Researcher: The target is a VapC family toxin from a type II toxin-antitoxin system of Rhizobium.

Target sequence: MKILLDTPVLLWVAADSVELDEPARRLILDDGNDLYFSAASIWEIGLRGASSFDGPPVDVRMLRRGLLDAGYREVPLRSEHAMAVGDFEDLPVDSFARLLLAQARYEGLLLMTAKPGLIAQKAGILPI

Starting antibody Fv, numbered sequentially along each chain: VH: QVQLQQPGAEVVKPGASVRLSCKASGYTFTLYLMNWVKQRPGQGLEWIGNINPKNGDTNHNEKFKSKATLTADTSSSTAYMQLSSLTSDDSAVYYCARTGQIFYNFGYWGQGTTLTVSS VL: DVQMTQSPASLSVSVGETVTITCRASENIDIYLAWYQQKQGKSPQLLVYAVSMLAAGVPSRFSGSGSGTQYSLKINSLQSEDFGSYYCQHFTKSSSTFGSGTKLEIK

This is the structural model for those sequences.
């Protein structure tokens, strides 16, 4: 599978957090899966701080470096992703969450998320 | 909920061998490296080695390569370290510690086993 | 193997002071450096990973910095619970080396 982790999940992975349940950990650690993170998630953490996700302070430069060294692929922000966000304006989630969903749909990735508003979409979601 | 359970103490005679245990719970044992660390009284931390429980692969600090044998039992989620030909220099606290996913630092530690090598 | 030289070996300070503990690596270790705190009779606890990332529950008065071969742990406005021993660590999947430690004592 090709899996895009949403912003809270990235922070849980980096911190080795108990919030990340064992089924999700098995998917993330399975060598048969390709793991992705979004540049939009890096920006969200840098802009809003990890405390907005109930997490410890995060140096986004070290986070990004560690993810790349661990074999994660970065999804850059492209105009096609930005244009696709409009397809999700009615969702009860913030604009970063909509952008991540738009990126996942456009790039053919499964979005791993615990957000109820994203889980309700079902298609292309790995709920946790 | 991640826990690494170690016996509190072991007393053994010089020249004997001992097998120290580290029982893991609260996570999937085979997905993470398990490390062993030595600390003599009043001294610093020394890394002994690690094991990948999935395949049994090990790495050792060269200093401990002939002293310590690392194994894992996936059915009981338990890591083992056997120390051979014990001397008083082996009297120490021995910790097990699990790595994280991305950064391989030691986020979870056992309480340590105090090994006393005594006549 | 990477050698880690940690200084000072001990430090006597008062509550409210700022301390800096340094660690020098024998070669470039990039981001692969962590800091641990160990209180008397307890297991070590992770404070900082990847040079500057705070572990869960670690107060913001702790900060890590550095690059290449030189790294520092800084404790701003020292609290009474901060006394104990501190260790830097270089690590990879296949190896780890701890610094010799710094004992932080109340003056």
């Amino acid at each position: 599978m090709k899996i895009l982790l949403d912003t809270p999940v990235l922070l849980w992975v980096a911190a080795d957090s108990v919030e990340l349940d064992e089924p999700a950990r098995r998917l993330i650690l399975d060598d048969g899966n390709d793991l992705y993170f979004s540049a939009a998630s890096i920006w969200e953490i840098g802009l809003r701080g990890a405390s907005s996700f109930d997490g410890p302070p995060v140096d986004v430069r070290m986070l990004r470096r560690g993810l790349l060294d661990a074999g994660y692929r970065e999804v850059p922000l492209r105009s096609e992703h930005a244009m696709a966000v409009g397809d999700f304006e009615d969702l009860p989630v913030d604009s970063f969450a909509r952008l991540l969903l738009a990126q996942a749909r456009y790039e053919g990735l499964l979005l791993m998320t615990a957000k109820p508003g994203l889980i309700a979409q079902k298609a292309g979601i790995l709920p946790i | 909920q991640v826990q690494l359970q170690q016996p509190g103490a072991e007393v053994v005679k010089p020249g004997a061998s001992v097998r120290l245990s580290c029982k893991a719970s609260g996570y999937t044992f085979t997905l993470y490296l398990m490390n062993w660390v030595k600390q003599r009284p009043g001294q610093g931390l020394e890394w002994i080695g690690n094991i990948n429980p999935k395949n049994g692969d090990t790495n050792h600090n060269e200093k401990f390569k002939s002293k310590a044998t690392l194994t894992a039992d996936t059915s009981s989620s338990t890591a083992y370290m056997q120390l051979s030909s014990l001397t008083s220099d082996d009297s120490a606290v021995y910790y097990c510690a699990r790595t994280g996913q991305i950064f391989y630092n030691f986020g979870y530690w056992g309480q340590g086993t105090t090994l006393t090598v005594s006549s | 193997d990477v050698q880690m030289t940690q200084s000072p070996a001990s430090l006597s300070v008062s509550v409210g002071e700022t301390v800096t503990i340094t660690c020098r690596a024998s070669e470039n270790i990039d981001i692969y450096l962590a800091w641990y705190q160990q209180k008397q009779g307890k297991s070590p606890q992770l404070l900082v990973y990847a040079v500057s990332m705070l572990a869960a529950g670690v107060p913001s008065r702790f900060s890590g910095s550095g690059s290449g071969t030189q790294y520092s742990l800084k404790i701003n406005s020292l609290q009474s619970e901060d006394f104990g021993s501190y260790y830097c660590q270089h690590f990879t999947k296949s190896s780890s080396t701890f610094g010799s430690g710094t004992k932080l004592e109340i003056k």

Modeller: All structures and binding outcomes here are computed predictions, not measurements.

Researcher: What happens with Y to N at position 49, in the light chain framework?

Modeller: The modelled interface deteriorates, so the starting design stays. Light Y49 rests against target A14 and hydrogen bonds to its backbone, whereas asparagine only grazes it. Heavy I102 also shifts from target G66 toward A14 and L67. Asparagine can form hydrogen bonds too, but it probably lacks the reach needed here.

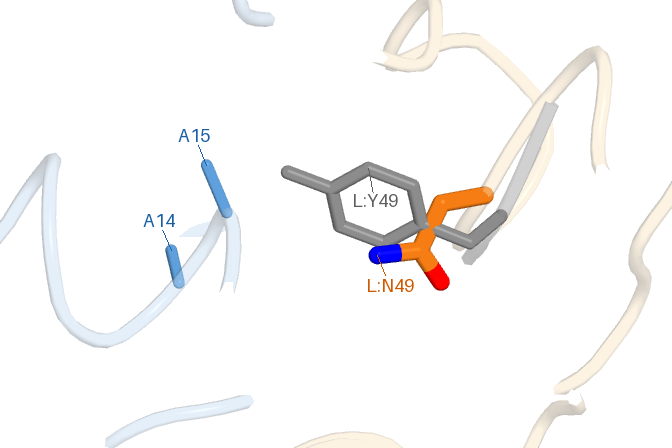
Y to N at light position 49 beside target A14 and A15, with the old side chain gray, the new one orange and target residues blue. Only one of the repeated predictions is pictured each time, with dashes for its possible hydrogen bonds; the description keeps to bonds found in a majority of the models.

Researcher: And F to V at position 103, in heavy CDR3?

Modeller: Predicted affinity is far lower, and the replacement is dropped. Heavy F103 lies against target A14 and G66. With valine, the antibody has no reliable placement, so its contacts cannot be read. Alanine and glycine leave room for a broad ring to approach the backbone, and valine is plausibly too small to fill that space.

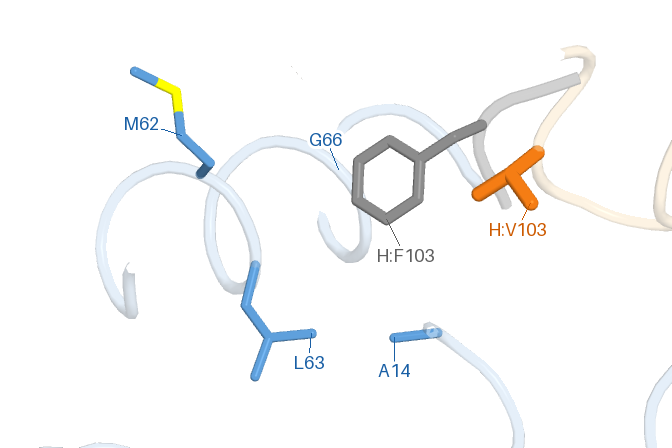
F to V at heavy position 103, overlaid on the earlier design's pose, with target A14, M62, L63 and G66.

Researcher: What about G to M at position 100, in the same heavy loop?

Modeller: The modelled interface improves, making this the best design so far. Glycine hardly reaches target D16, while methionine settles against both A15 and D16, apparently covering unused surface. Heavy I102 again trades target G66 for A14 and L67, but that shift also accompanies the disfavored light N49, so it is no sign of improvement by itself.

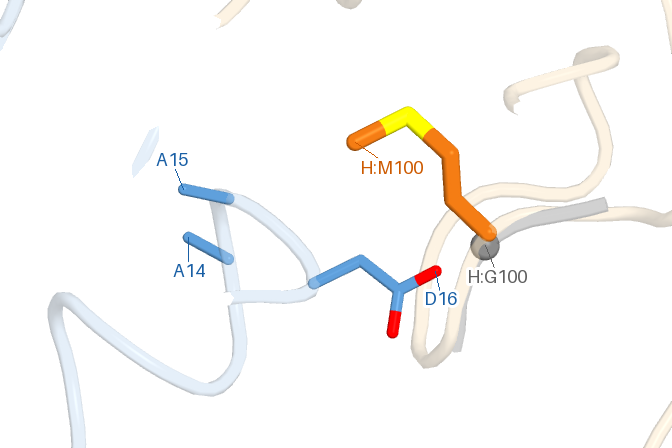
G to M at heavy position 100, with target A14, A15 and D16.

Researcher: With heavy M100 kept, how does L to I at position 31 in heavy CDR1 fare?

Modeller: It underperforms in silico, and leucine stays. Both side chains meet target R26 and L29, and isoleucine adds R25. Elsewhere, light M53 loses touch with target D59 and L63. That loss may matter, though the contacts do not show how this small change of shape would cause it.

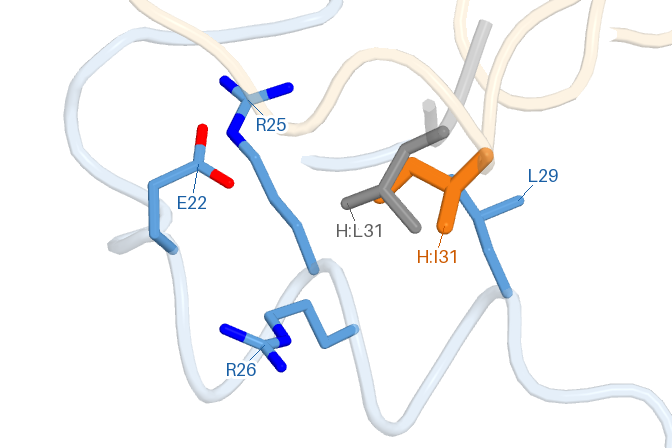
L to I at heavy position 31, with target E22, R25, R26 and L29.

Researcher: What does I to A at position 102 in heavy CDR3 do?

Modeller: It is predicted to weaken binding greatly, so isoleucine is retained. Heavy I102 nestles among target V13, A14, L67, A70 and Y72, a largely hydrophobic patch. Alanine only brushes target V13, G66 and A70, and light M53 loses target D59. The likely cost is leaving that patch unfilled.

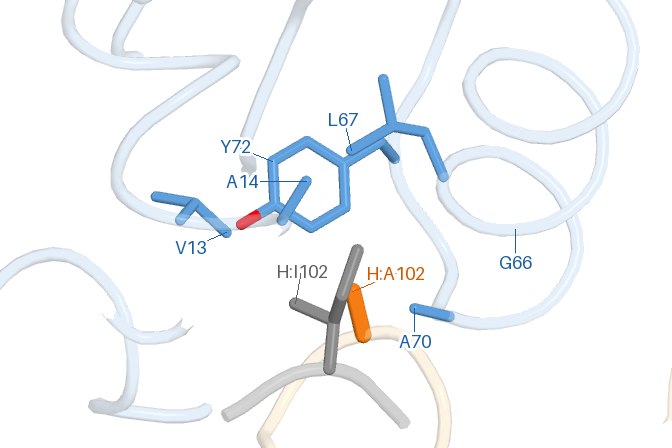
I to A at heavy position 102, with target V13, A14, G66, L67, A70 and Y72.

Researcher: How about F to W at position 103 of the heavy chain?

Modeller: Predicted affinity is higher, and heavy W103 joins M100 in the best design so far. Like phenylalanine, tryptophan lies against target G66, but at target A14 a backbone hydrogen bond takes the place of packing. Its ring carries an NH donor that phenylalanine lacks. Together with the valine result, this suggests a site suited to a large aromatic group, especially one that can donate a hydrogen bond.

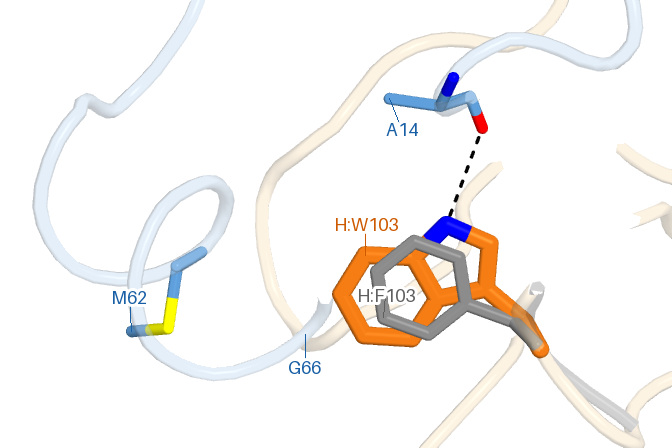
F to W at heavy position 103, with target A14, M62 and G66.

Researcher: And next door, Y to R at position 104 of the heavy chain?

Modeller: That design is disfavored by the calculation and set aside. Neither residue has a lasting contact with the target. However, heavy Y32 loses its hydrogen bond to target R25, and heavy R98 is no longer near that like charge. The effect seems indirect, with the lost bond perhaps outweighing any relief from repulsion.

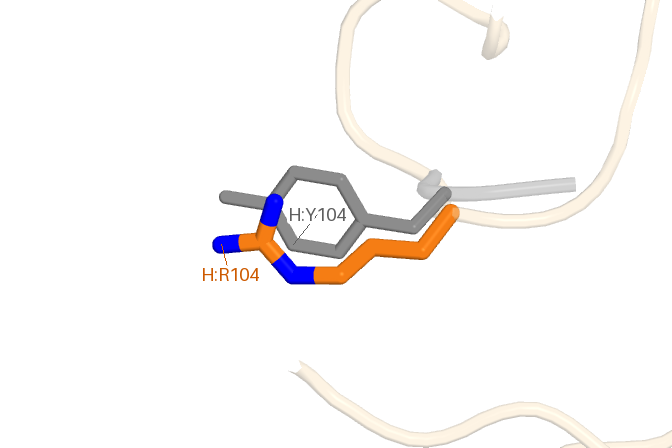
Y to R at heavy position 104, with no target residue near enough to draw.

Researcher: What comes of L to P at position 33, in heavy CDR1?

Modeller: Predicted affinity is about the same, so leucine remains. Neither side chain engages the target consistently. Proline restricts the backbone, but the loop appears to tolerate it here.

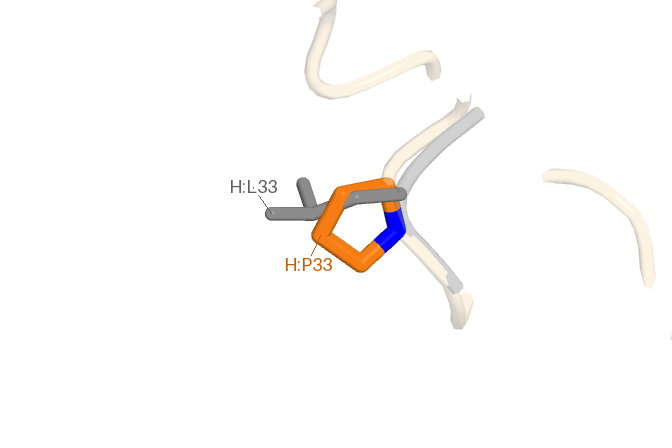
L to P at heavy position 33, with no target residue in drawing range.

Researcher: And N to K at position 55, in heavy CDR2?

Modeller: The modelled interface is essentially unchanged, and the replacement is not kept. Neither asparagine nor lysine holds a target contact, so the added positive charge seems to find no partner.

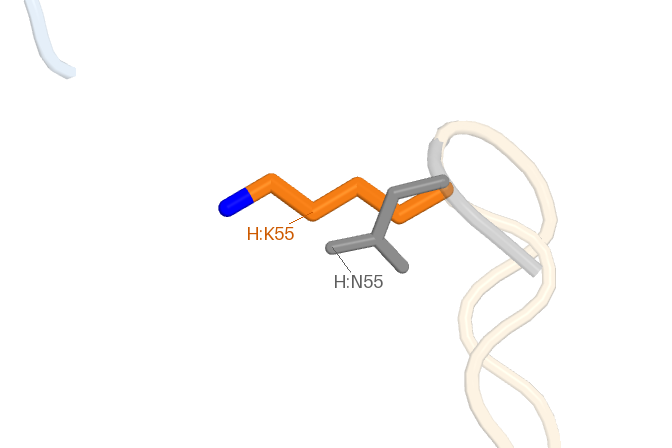
N to K at heavy position 55, with no target residue close enough to show.

Researcher: How does M to F at position 53, in light CDR2, compare?

Modeller: It performs about equally in silico, so methionine stays. Both residues cover target V58, D59, M62 and L63. Meanwhile, heavy Q101 gains contact with target D16 and heavy I102 loses target V13. The mostly nonpolar surface facing light position 53 seems to accept either a flexible chain or a ring.

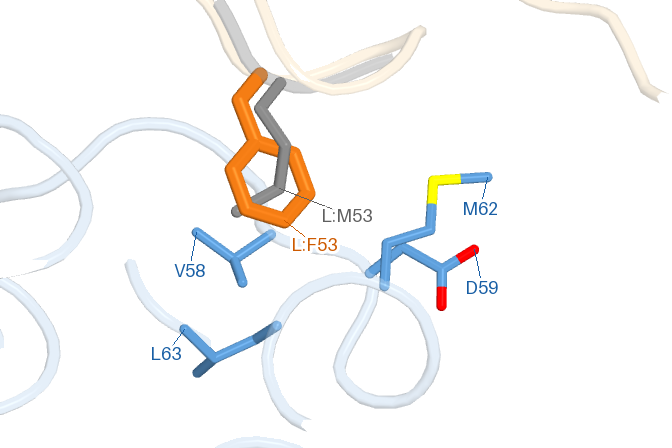
M to F at light position 53, with target V58, D59, M62 and L63.

Researcher: What about L to R at position 54 of that light loop?

Modeller: The calculation has no clear preference, and leucine is retained. It skims target P56, while arginine skims P56 and P57. Such glancing contacts probably contribute little, and prolines offer no charge for arginine to pair with.

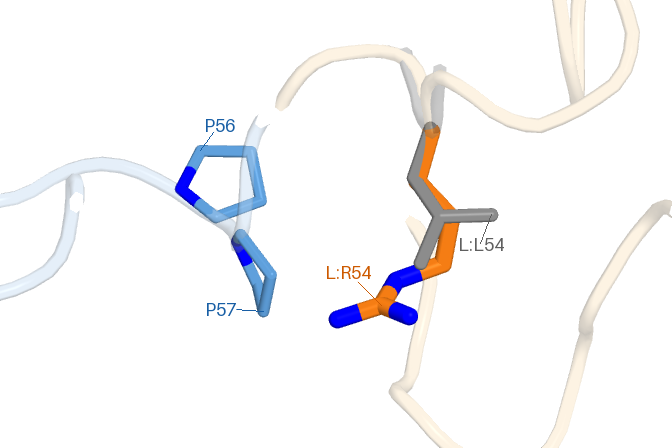
L to R at light position 54, with target P56 and P57.

Researcher: Suppose a design combines heavy L to Y at position 31, heavy G to N at position 107 and light M to F at position 53?

Modeller: The modelled interface deteriorates, and none is carried forward. Heavy Y31 still meets target R26 and L29, and light F53 keeps methionine's partners. In CDR3, heavy N107 hydrogen bonds to target D16, where glycine has no stable contact, and heavy W103 gains target L63. However, heavy M100 loses target D16, and heavy T28 loses its backbone hydrogen bond to target E22. Heavy R98 also parts from target R25. Light F53 is neutral alone, which casts suspicion on the heavy replacements or the combination without singling out a cause.

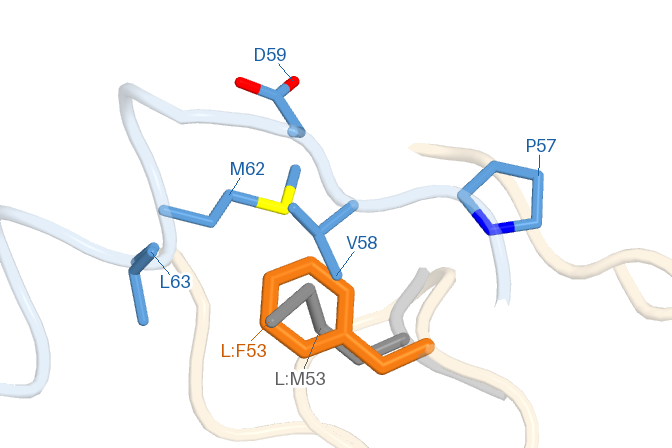
M to F at light position 53 in the combined design, with target P57, V58, D59, M62 and L63.

Researcher: What does L to M at position 54 of the light chain give?

Modeller: Predicted affinity stays roughly level, and leucine again remains. Methionine extends leucine's faint contact with target P56 to P57, and light S52 gains a hydrogen bond to target D59 without evident benefit. As with arginine, this position appears permissive.

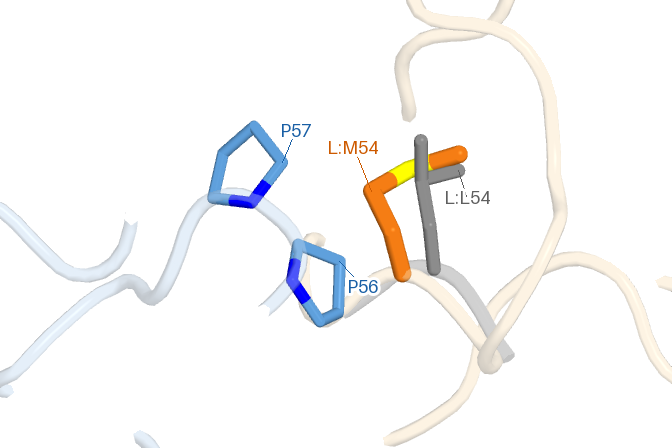
L to M at light position 54, with target P56 and P57.

Researcher: And D to Q at position 30, in light CDR1?

Modeller: It is predicted to leave binding much as it is, so aspartate stays. Light D30 forms a salt bridge with target R65, whereas glutamine finds no regular partner. Light Y32 gains packing against target D69, and light M53 loses target D59. The bridge may be worth little, as is common when water competes for charges, or the new packing may compensate.

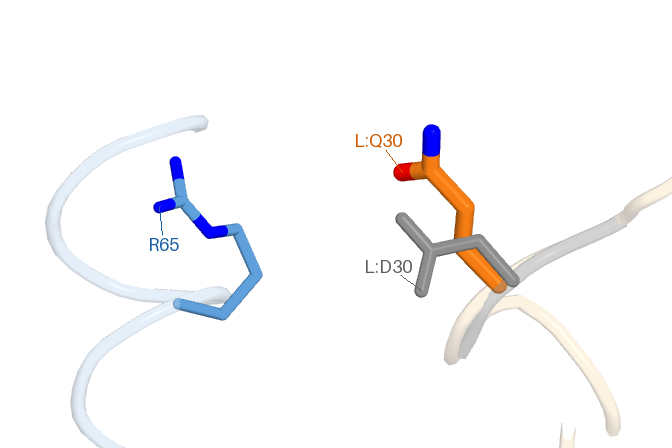
D to Q at light position 30, with target R65.

Researcher: What about these heavy replacements together: L to D at position 31, K to E at position 54 and Q to M at position 101?

Modeller: The combination is predicted to strengthen binding and becomes the best design so far. Heavy D31 keeps leucine's contact with target L29 and turns the packing against R26 into a salt bridge, despite sitting near the negative target E22. In CDR2, heavy K54 has a salt bridge to the target's own D31, while heavy E54 has no persistent contact. In CDR3, heavy Q101 touches target V13 and L29 and hydrogen bonds to R25. Methionine gives up that bond but fits against target V13, D16, L20, R25, I28 and L29. Both the new charge pair and the broader nonpolar packing could help, but no design isolates either.

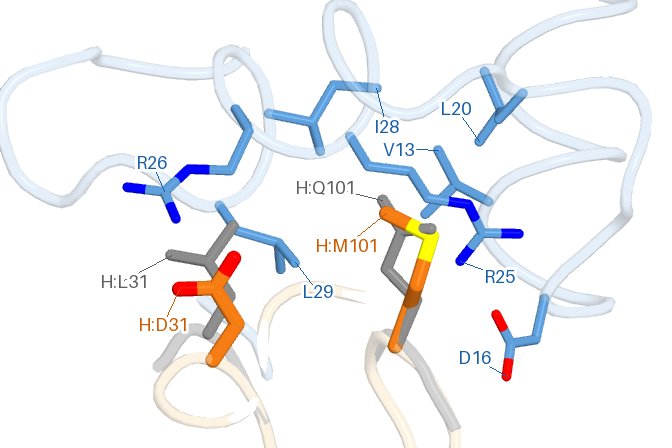
Q to M at heavy position 101 and L to D at heavy position 31, with target V13, D16, L20, R25, R26, I28 and L29.

Researcher: From there, what happens with heavy M to F at position 101, heavy G to N at position 107 and light K to G at position 93?

Modeller: That design underperforms in silico and is discarded. Heavy F101 meets the same target residues as methionine, and heavy N107 again adds a hydrogen bond to target D16. Light position 93, in CDR3, has no firm target contact either way. Heavy T28 loses its backbone hydrogen bond to target E22 and its contact with R26, while heavy Y32 loses target L29. Both designs containing heavy N107 are disfavored and lose that backbone bond, but their accompanying replacements prevent assigning blame.

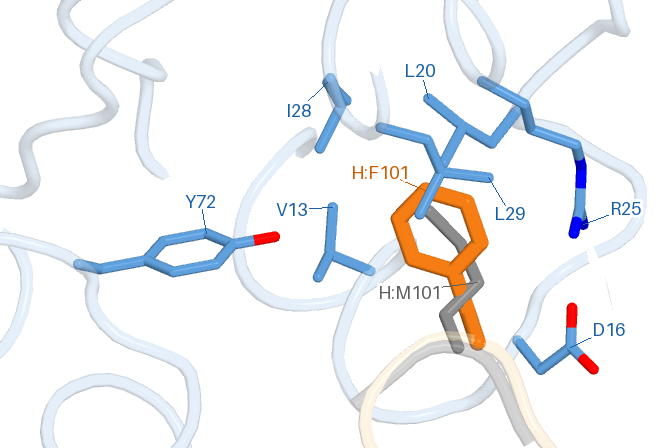
M to F at heavy position 101, with target V13, D16, L20, R25, I28, L29 and Y72.

Researcher: And in the heavy chain, Y to W at position 32, R to L at position 98 and I to N at position 102?

Modeller: Predicted affinity is much lower, and all are rejected. No dependable bound arrangement emerges, so only the old contacts offer clues. Heavy Y32 hydrogen bonds to target R25 and touches L29, heavy R98 forms a salt bridge with target D16, and heavy I102 fills the hydrophobic patch. The replacements remove a hydroxyl and a positive charge, and put a polar amide at a nonpolar site. Any could contribute, although the earlier alanine result makes heavy position 102 a plausible suspect.

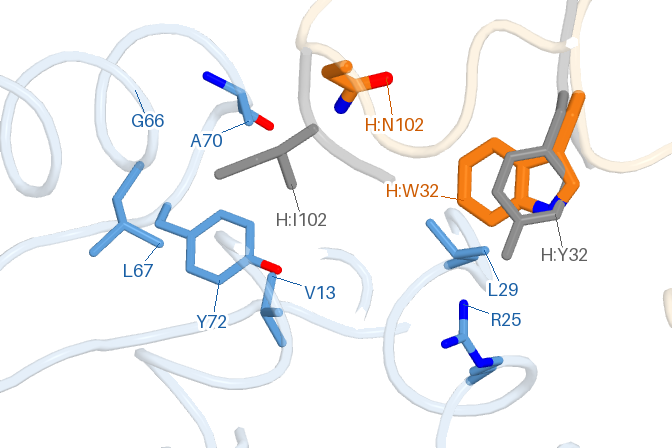
I to N at heavy position 102 and Y to W at heavy position 32, overlaid on the earlier design's pose, with target V13, R25, L29, G66, L67, A70 and Y72.

Researcher: Which design comes out best overall?

Modeller: The one with heavy D31, E54, M100, M101 and W103, and an unchanged light chain. It far outperforms the starting design in silico, and its interface is predicted with confidence.

Its sequence is: VH: QVQLQQPGAEVVKPGASVRLSCKASGYTFTDYLMNWVKQRPGQGLEWIGNINPENGDTNHNEKFKSKATLTADTSSSTAYMQLSSLTSDDSAVYYCARTMMIWYNFGYWGQGTTLTVSS VL: DVQMTQSPASLSVSVGETVTITCRASENIDIYLAWYQQKQGKSPQLLVYAVSMLAAGVPSRFSGSGSGTQYSLKINSLQSEDFGSYYCQHFTKSSSTFGSGTKLEIK

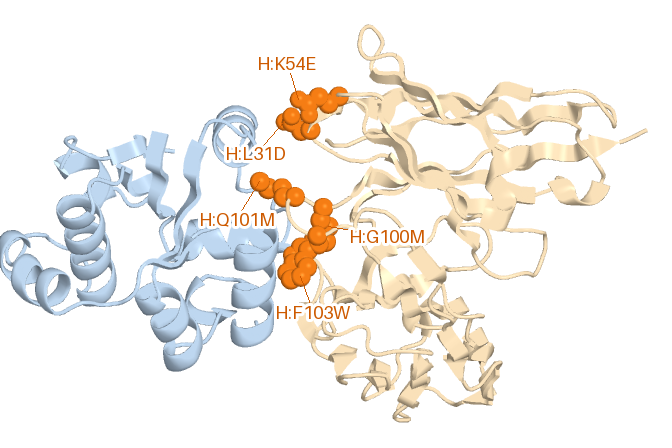
The whole final complex, with the target pale blue, the binder pale orange and side chains that differ from the start as orange spheres.

Researcher: So what does this target want from a binder?

Modeller: The predictions favor substantial, mostly nonpolar side chains in heavy CDR3. That means methionine at 100 against target A15 and D16, isoleucine at 102 in the patch around target V13, L67 and Y72, and an aromatic residue at 103, preferably tryptophan, over target G66 and bonded to the A14 backbone. Light Y49 reaches that backbone too. Heavy M101, D31 and E54 are supported only as a set.

Around this core, the favored design pairs heavy R98 with target D16, heavy D31 with target R26, heavy Y32 with target R25 and heavy T28 with target E22. Light positions 30, 53 and 54 and heavy positions 33 and 55 tolerate the single replacements tried, without gain.

The predictions argue against shrinking heavy positions 102 and 103 or light position 49, and against heavy I31 or R104. They also disfavor the combinations that add a hydrogen bond to target D16 while loosening heavy CDR1's hold on the target.